An arginine projects from a helix of Caulobacter vibrioides FliM, the flagellar motor switch protein, with hydrophobic side chains and a glutamate as its neighbours. This site is the target for a series of variants of a 118-residue helical minibinder. Binding has not been measured, and every structure and outcome described here is a computational prediction.

Target sequence: MADELDDQAAMAQWASENPPGGGEGVNEFGDFSGGMGGWDDGGGDGASERILNQDEIDSLLGFDLSGDGSDDRTGIRAIINSALVSYERLPMLEIVFDRLVRLMTTSLRNFTSDNVEVSLDNISSIRFGDYLNSIPLPAILAVFRAEELDNYGLLTVDSNLIYSIVDVLLGGRRGTAAMRIEGRPYTTIERVLVQRMIEVVLHDLKSAFEPLHPVSFSLDRLETNPRFAAIARPANAAILVKLRIDMEDRGGRIELLLPYATLEPIRKMLLQQFMGEKFGRDNIWEGHLATELWTTQMEVRAVLDEQQVPLSRVLNMQVGDTLMLNATPDSLVELRAGAIPLTRGRMGRRNHSIAVRAEAPLTPAAKKAVQKLK

Starting binder sequence: SDEELEEIKQRVAELLDKIIQLAERLEEAGDPELLTKLEEEIYELLLEVWKLWRELLALEEGDPEELDKLIEALLELEELIRILLQALEQMSIGDPEKAEELLKRAEELIREVEELKK

Computed backbone of the complex, before any changes:
């Protein structure tokens, strides 16, 4: 009891010094803000825009970030942030969305008892504020939570699809173009039906991610005013997925927006061509090493956050600089032995030291590594 | 018609019985593979509740008081299913105290729905 109370006090101190979100650090840590994420200042750039030419590379090495922490100097930081977004093209995510489209076609046919076809129009990168300003109104915006990623996404349903779904589900008049009265609020029944469709889509999204990484997506709320759907800073970069829903002589569009900050915990998996290669290399090497180290003490690391930063930021790092972490004092830290994640724990304070209390069972990777030692 | 209304009543009662059985299995589950299977079964019940809701709305005739009771029962069944899905999620991410709290809420709601079944 007393130890936990001390832990809570330390966590509270951390919380007051580490604001939440993917952006701002506490005062004590200073601020890398312009350099932390390629998307902190970014506009909506797609992965195809990720090209560094020789001049941009020379600028990164030649410097200027000259005002370290001087943020958002034009030119070099904007190029670095844009290039990092483009450079971090996420090939596995394209596979996930191809799978999503097939799952949605089946699920929406079942949901509507109608002939539905879902197709992928494109996947692109966009700045969050630009997206919100671009949404044709009226629309329904669903804020959803990616539970294992501890962050949010946005799903937008256009008005044509809203009324198409309502008409199909309520047995409306066939052959009539979607009738809508511009400017009116959606009725309670209309919102319920669209919410149910959205939940079917989020369930399919979970299934689409499952071969890569289990992620549960839960609906947080529905909005009709984009101002209330602010799940990220306007400058933050996000992946935008545009889906077309065709239903005989009607239909519409769904847009799925995933901030890069939301995807960051699984970014490494999204960059890989093969899931097994990542884990296979670690397992083979760990097996040999673990056999020899079984009788010795093992180094355990408590990882608060792991980020890729621009090379120029690293080369120009000076005493007094601050690195923003994508974590809060309430965030769980990952305990690792070498490359193997063991468990996750809550950071706190015990007596005069910082401590981590395990809050989860051993990971499958840790259990698998132990079995290979035997 | 009265015949269609009685068929919907029976299907609502059958759904409640299935939900109760799944809730009991969820309280005793600790195996990740069993949790995944339960999630799929619970999700399928949600889809069935939504289908029944649409069938009830399509009825042209019937005692308005009984229709209102059935609509309320379906809404409470949906809430119950959502609580079970939330409890399953908390079990999966390792918060058993929150999951137990949600399961207690589910038990209370089951009693309320059983009264509407009449």
């Amino acid at each position: 009891m007393a130890d936990e109370l001390d832990d809570q006090a330390a966590m509270a101190q951390w919380a007051s010094e580490n604001p939440p979100g993917g952006g701002e650090g506490v005062n004590e840590f200073g601020d890398f803000s312009g350099g932390m994420g390629g998307w902190d200042d970014g506009g909506g750039d797609g992965a195809s825009e990720r090209i560094l030419n020789q001049d941009e590379i020379d600028s990164l090495l030649g410097f200027d970030l000259s005002g370290d922490g001087s943020d958002d100097r034009t030119g070099i930081r904007a190029i670095i942030n844009s290039a990092l977004v483009s450079y971090e093209r996420l090939p596995m995510l394209e596979i996930v969305f191809d799978r999503l489209v097939r799952l949605m076609t089946t699920s929406l046919r079942n949901f509507t008892s109608d002939n539905v076809e879902v197709s992928l129009d494109n996947i692109s990168s966009i700045r969050f504020g630009d997206y919100l300003n671009s949404i044709p109104l009226p629309a329904i915006l669903a804020v959803f939570r990616a539970e294992e990623l501890d962050n949010y996404g946005l799903l937008t349903v256009d008005s044509n699809l809203i009324y198409s779904i309502v008409d199909v589900l309520l047995g409306g008049r066939r052959g009539t173009a979607a009738m809508r009265i511009e400017g009116r609020p959606y009725t309670t029944i209309e919102r319920v039906l669209v919410q149910r469709m959205i939940e079917v889509v989020l369930h399919d999204l979970k299934s689409a991610f499952e071969p890569l990484h289990p992620v549960s997506f839960s609906l947080d709320r529905l909005e009709t005013n984009p101002r209330f759907a602010a799940i990220a800073r306007p400058a933050n970069a996000a992946i935008l997925v545009k889906l077309r829903i065709d239903m005989e002589d009607r239909g519409g569009r769904i847009e799925l927006l995933l901030p890069y900050a939301t995807l960051e915990p699984i970014r490494k998996m999204l960059l890989q061509q093969f899931m097994g290669e990542k884990f296979g290399r670690d397992n083979i090497w760990e097996g040999h090493l673990a056999t020899e180290l079984w009788t010795t003490q093992m180094e355990v690391r408590a990882v608060l956050d792991e980020q890729q930063v621009p090379l120029s930021r690293v080369l120009n790092m000076q005493v007094g600089d601050t690195l923003m972490l994508n974590a809060t004092p309430d965030s769980l830290v990952e305990l690792r032995a070498g490359a193997i994640p063991l468990t996750r724990g809550r950071m706190g304070r015990r007596n005069h030291s910082i401590a981590v209390r395990a809050e989860a069972p051993l990971t499958p990777a840790a259990k698998k590594a132990v079995q290979k030692l035997k | 018609s009265d015949e269609e209304l009685e068929e919907i009543k029976q299907r609502v009662a059958e759904l409640l019985d299935k939900i109760i059985q799944l809730a009991e299995r969820l309280e005793e589950a600790g195996d990740p593979e069993l949790l995944t299977k339960l999630e799929e079964e619970i999700y399928e019940l949600l889809l069935e509740v939504w289908k029944l809701w649409r069938e009830l709305l399509a009825l042209e005739e019937g005692d308005p008081e009984e229709l209102d009771k059935l609509i309320e029962a379906l809404l409470e069944l949906e809430e119950l299913i959502r609580i079970l899905l939330q409890a399953l999620e908390q079990m999966s991410i390792g918060d058993p105290e929150k999951a137990e709290e949600l399961l207690k809420r589910a038990e209370e709601l089951i009693r309320e729905v059983e009264e509407l079944k009449k």

The arginine is target R196, and the binder meets the surrounding surface with helices 2 and 3. Each candidate is made from the running best, initially the starting design, and compared with it.

## Candidate 1: W50F

Binder W50, on helix 2, lies against target F111 and R196. Against the target, W50F is predicted to make for a far worse binder. No reliable binding arrangement emerges, so the contacts of F50 are unknown. The smaller ring probably cannot cover the surface that the indole covers. W50 stays.

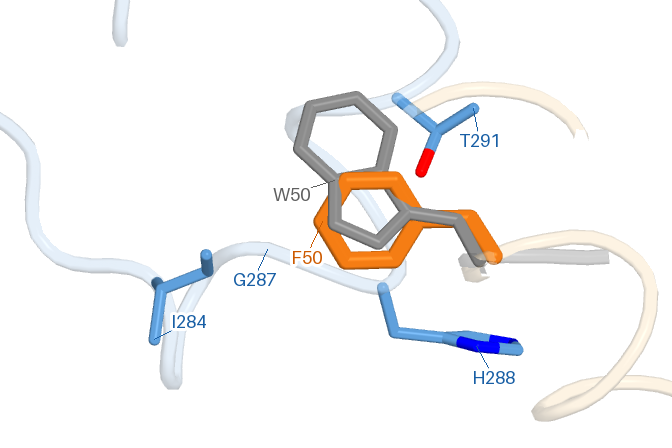
W50F near target I284, H288 and T291, with the old binder overlaid on the new pose (old side chain gray, new orange, target residues blue). Here and below, any dashes link polar atoms that lie close in one sampled model; the description keeps to bonds found in a majority of the models.

## Candidate 2: E89G

Binder E89, on helix 3, rests on target E147 despite their like charges. Predicted affinity for E89G is severely compromised, and the binder cannot be placed with confidence. Glycine removes the repulsion, but the loss of side-chain packing and its poor helix propensity may cost more. E89 is retained.

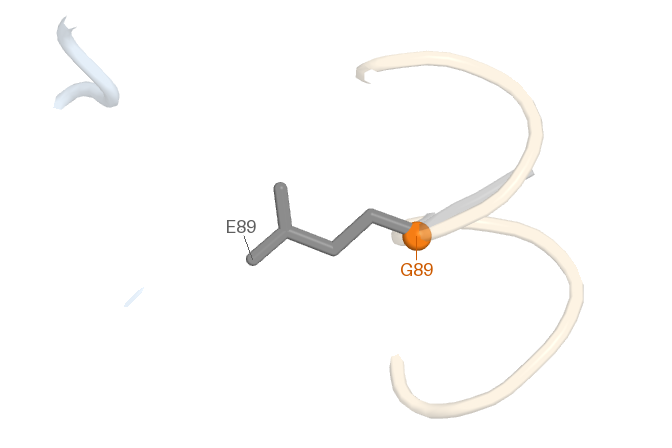
E89G, with the old binder overlaid on the new pose and no target residue close enough to draw.

## Candidate 3: R82V

Binder R82, on helix 3, forms a salt bridge with target E199. R82V seems to diminish modelled affinity greatly, leaving the docking uncertain. A short, uncharged valine cannot replace the ion pair, which plausibly helps position helix 3. The mutation is dropped.

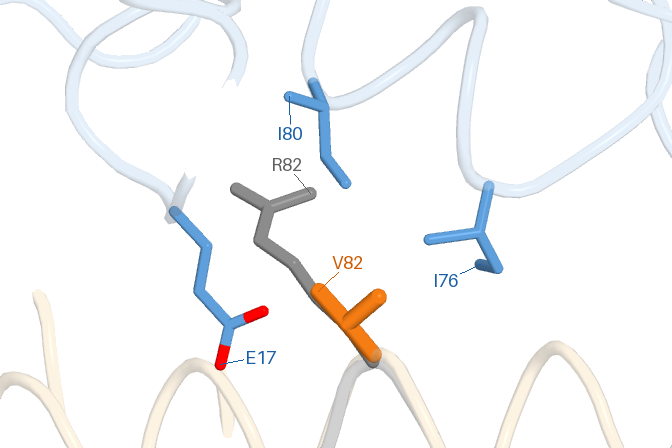
R82V near target E17, I76 and I80, with the old binder superposed on the new pose.

## Candidate 4: R54V

Binder R54, on helix 2, hydrogen-bonds to the backbone of target F111 and leans on L169. The R54V variant's computed affinity is higher than that of the running best. V54 only grazes target L169 and L193, but the binder shifts: its W50 reaches target E199, its W53 meets target I189, and its K51 hydrogen-bonds to target N110. A compact, nonpolar residue beside these leucines may let the whole helix seat better. R54V is carried forward.

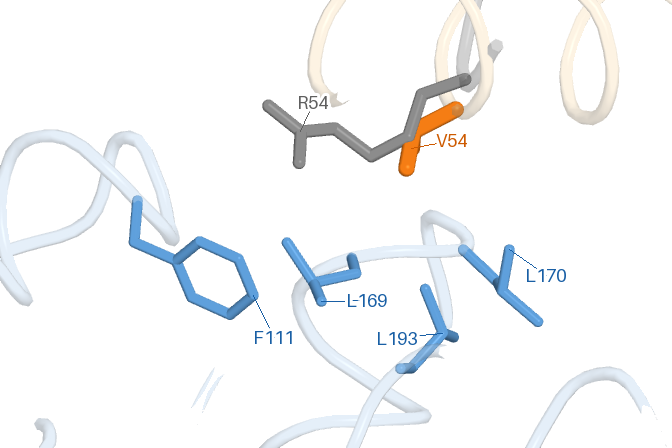
R54V with target F111, L169, L170 and L193.

## Candidate 5: W53Q

Binder W53, on helix 2, now covers target I189, V192 and R196. W53Q makes for a worse binder in the prediction. Q53 hydrogen-bonds to target R196, but the pose moves, parting binder W50 from target E199 and breaking the salt bridge from binder E78 to R196. New hydrogen bonds, including binder E40 to target H203, apparently fail to repay the lost hydrophobic packing, and binder D31 approaches the like-charged target E306. W53 stays.

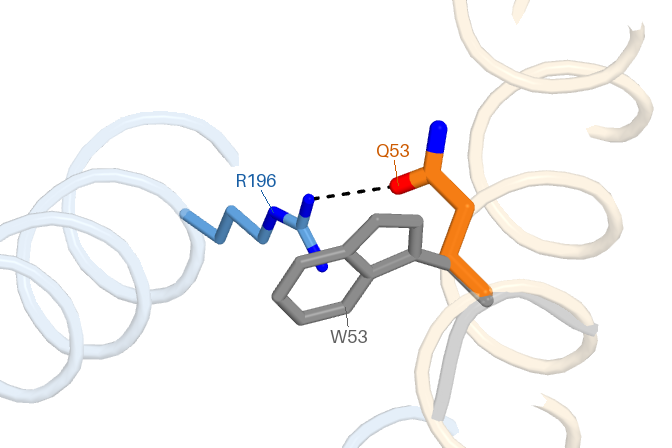
W53Q with target R196, the old binder overlaid on the new pose.

## Candidate 6: Y43W

Binder Y43, on helix 2, sits against target H203. Predicted affinity for Y43W is slightly improved. The pose adjusts, and W43 spans target E199 and V200 as well as H203, suggesting that the larger ring makes fuller use of this helical face. This candidate becomes the running best.

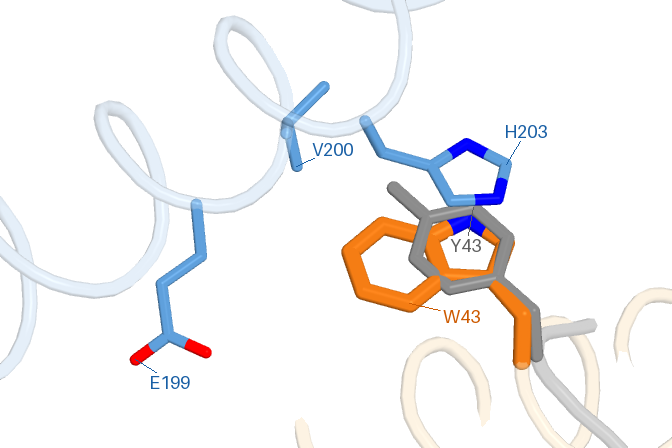
Y43W with target E199, V200 and H203.

## Candidate 7: V54Q and I93K

Binder V54 brushes target L169, L170, R173 and L193, while binder I93, on helix 3, has no lasting target contact. The pair seems to diminish computed affinity. Q54 contacts target L193 and hydrogen-bonds to R196, and K93 forms a salt bridge with target E147, but binder K51 loses its hold on target N110. Placing an amide among leucines may be costly, although the effects of the two mutations cannot be separated. Neither is kept.

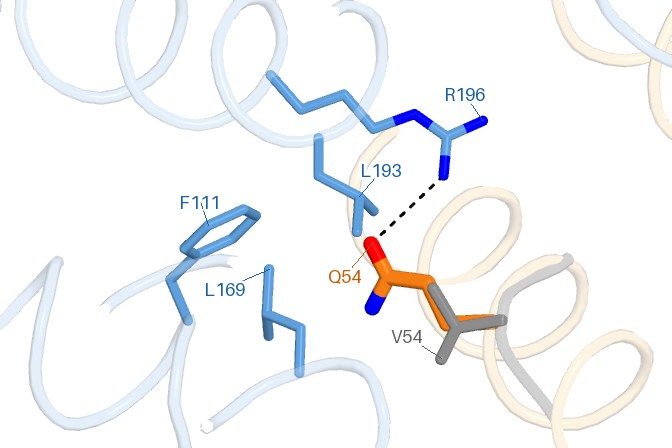
V54Q with target F111, L169, L193 and R196, the old binder superposed on the new pose.

## Candidate 8: W50Y and R82K

Binder W50 lies across target R196 and E199, and binder R82 pairs with that same glutamate. The variant's expected affinity is far lower than that of the running best, and no dependable pose results. Both mutations are conservative, yet tyrosine offers less ring surface and lysine less reach; either or both could be responsible. W50 and R82 remain.

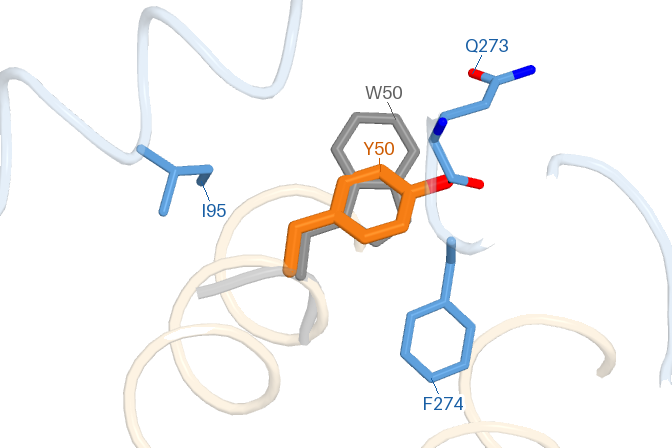
W50Y near target I95, Q273 and F274, with the old binder overlaid on the new pose.

## Candidate 9: A58Q and E89R

Binder A58, on helix 2, touches target R173, and binder E89 remains near target E147. Together, A58Q and E89R make for an essentially unchanged binder in the prediction. Q58 hydrogen-bonds to the backbone of target L169. R89 rests on target E147, forms a salt bridge with E148 and hydrogen-bonds to S216. Binder K51 again lets go of target N110, which may offset these gains. The running best stands.

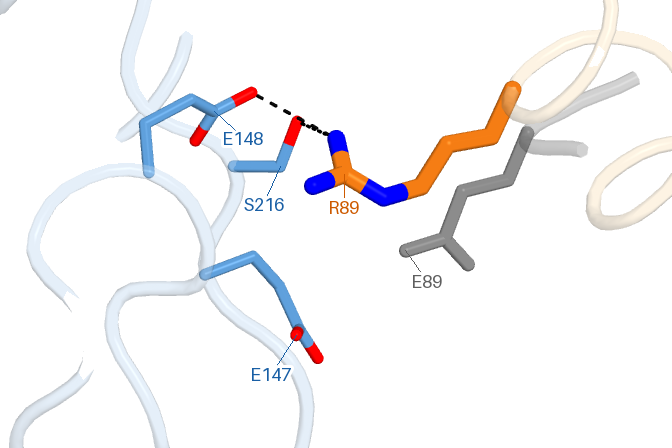
E89R with target E147, E148 and S216.

## Candidate 10: W43L and W53D

Binder W43 covers target E199, V200 and H203, and binder W53 covers target I189, V192, L193 and R196. Modelled affinity for the pair is heavily compromised, with no trustworthy placement of the binder. The likely cause is the loss of both broad rings, perhaps compounded by a carboxylate facing a largely hydrophobic patch. Both tryptophans stay.

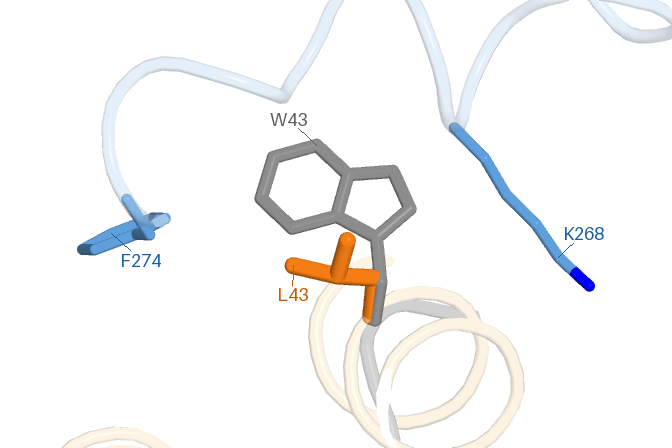
W43L near target K268 and F274, with the old binder superposed on the new pose.

## Candidate 11: E55Q and A58R

On binder helix 2, E55 skims target R173 and A58 rests against it. The mutations seem to leave predicted affinity roughly intact. Q55 makes no persistent contact, whereas R58 hydrogen-bonds to the backbone of target L169, lies along target R173 and bonds to it through its own backbone. Binder L59 and E60 also engage R173. The added contacts do not explain the level result. Neither mutation is carried forward.

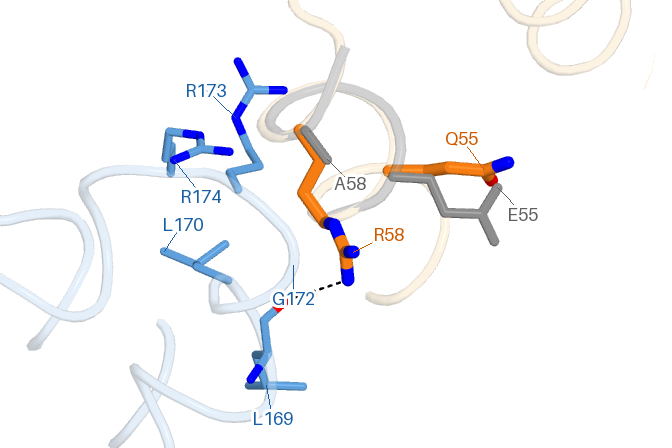
A58R and E55Q with target L169, L170, G172, R173 and R174.

## Candidate 12: A58K and S92R

Binder A58 contacts target R173, while binder S92, on helix 3, has no regular partner. Seemingly, this variant's computed affinity is slightly higher than that of the running best. K58 settles against target L170, and R92 lies near target K206, a like charge. Packing by the lysine's methylene groups is a plausible source of the gain, but neither mutation is tested alone. Both join the running best.

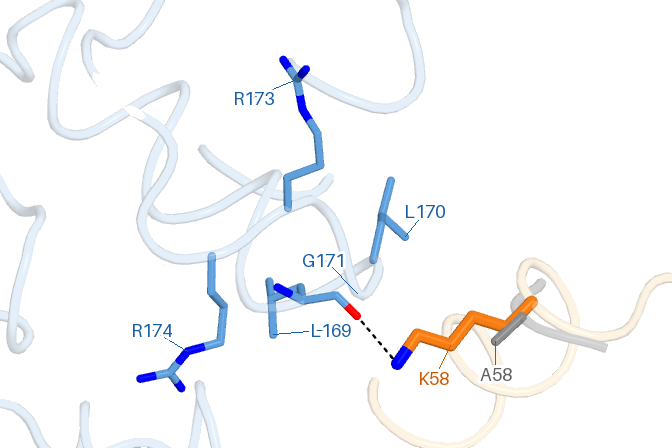
A58K with target L169, L170, G171, R173 and R174.

## Candidate 13: W43L and R82Q

Binder W43 lies over target E199, V200 and H203, and binder R82 bridges to E199. Against the target, W43L with R82Q is expected to make for a far worse binder. The complex is too uncertain to assign contacts. Shrinking the aromatic residue and neutralizing the charge probably loosens the grip around target E199, with each mutation's share unresolved. Both are discarded.

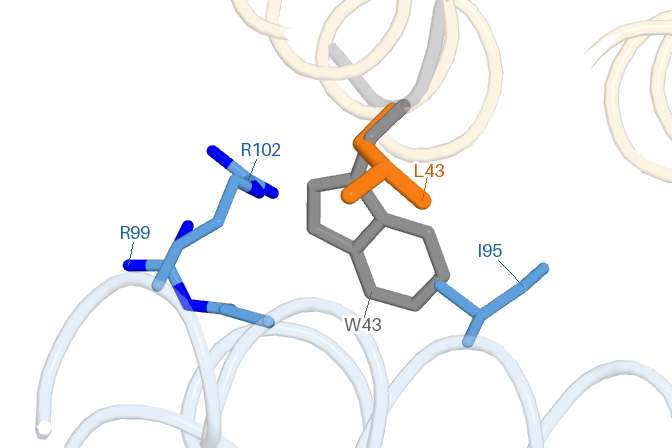
W43L near target I95, R99 and R102, with the old binder overlaid on the new pose.

## Candidate 14: K51Y and K58L

Binder K51 hydrogen-bonds to target N110, and binder K58 leans on target L170. Predicted affinity for the pair is severely compromised, and no convincing pose is found. Candidate 9 tolerates losing the N110 bond, so that loss alone is a weak explanation. The bulk of tyrosine, the branching of leucine or the removal of positive charge may contribute. Both lysines are retained.

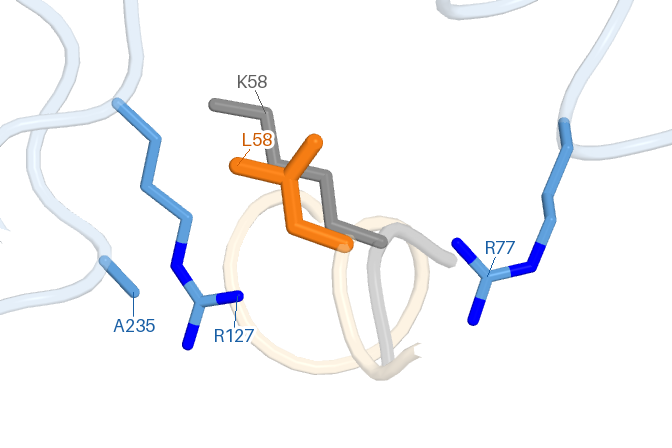
K58L near target R77, R127 and A235, with the old binder superposed on the new pose.

## Resulting design

Candidate 12 is the overall best, carrying Y43W, R54V, A58K and S92R. It is predicted to bind far better than the starting design, and its interface is modelled with confidence.

Final binder sequence: SDEELEEIKQRVAELLDKIIQLAERLEEAGDPELLTKLEEEIWELLLEVWKLWVELLKLEEGDPEELDKLIEALLELEELIRILLQALEQMRIGDPEKAEELLKRAEELIREVEELKK

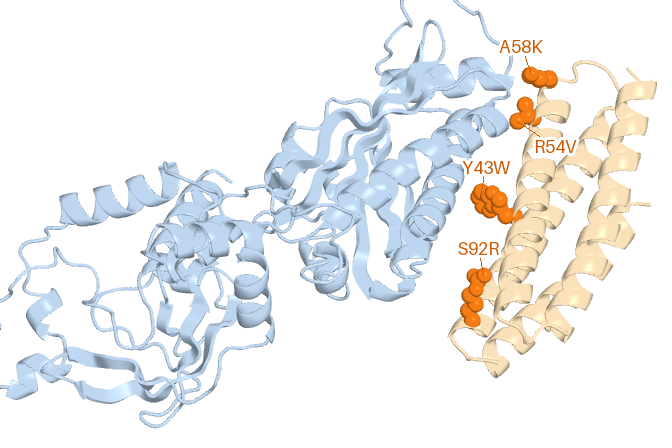
The final complex, with the target pale blue, the binder pale orange and the side chains that differ from the start as orange spheres.

## What the predictions favor

The predictions favor large aromatic side chains along binder helix 2: W43 over target E199, V200 and H203, W50 over target R196 and E199, and W53 over target I189, V192 and R196. Complementary charges flank these rings, notably binder R82 opposite target E199. Binder E78 and E39 pair with target R196 and K206, respectively, although neither is varied.

At binder position 54, compact valine is preferred to arginine despite making less direct contact. Lysines at 51 and 58 and arginine at 92 are supported only by paired mutations. Position 89 appears to accept a long side chain of either charge, and extra polar contacts at the rim do not reliably raise predicted affinity. The changes to avoid are smaller or more polar replacements for the tryptophans, loss of the arginine at 82, glycine at 89, and the combination of K51Y with K58L.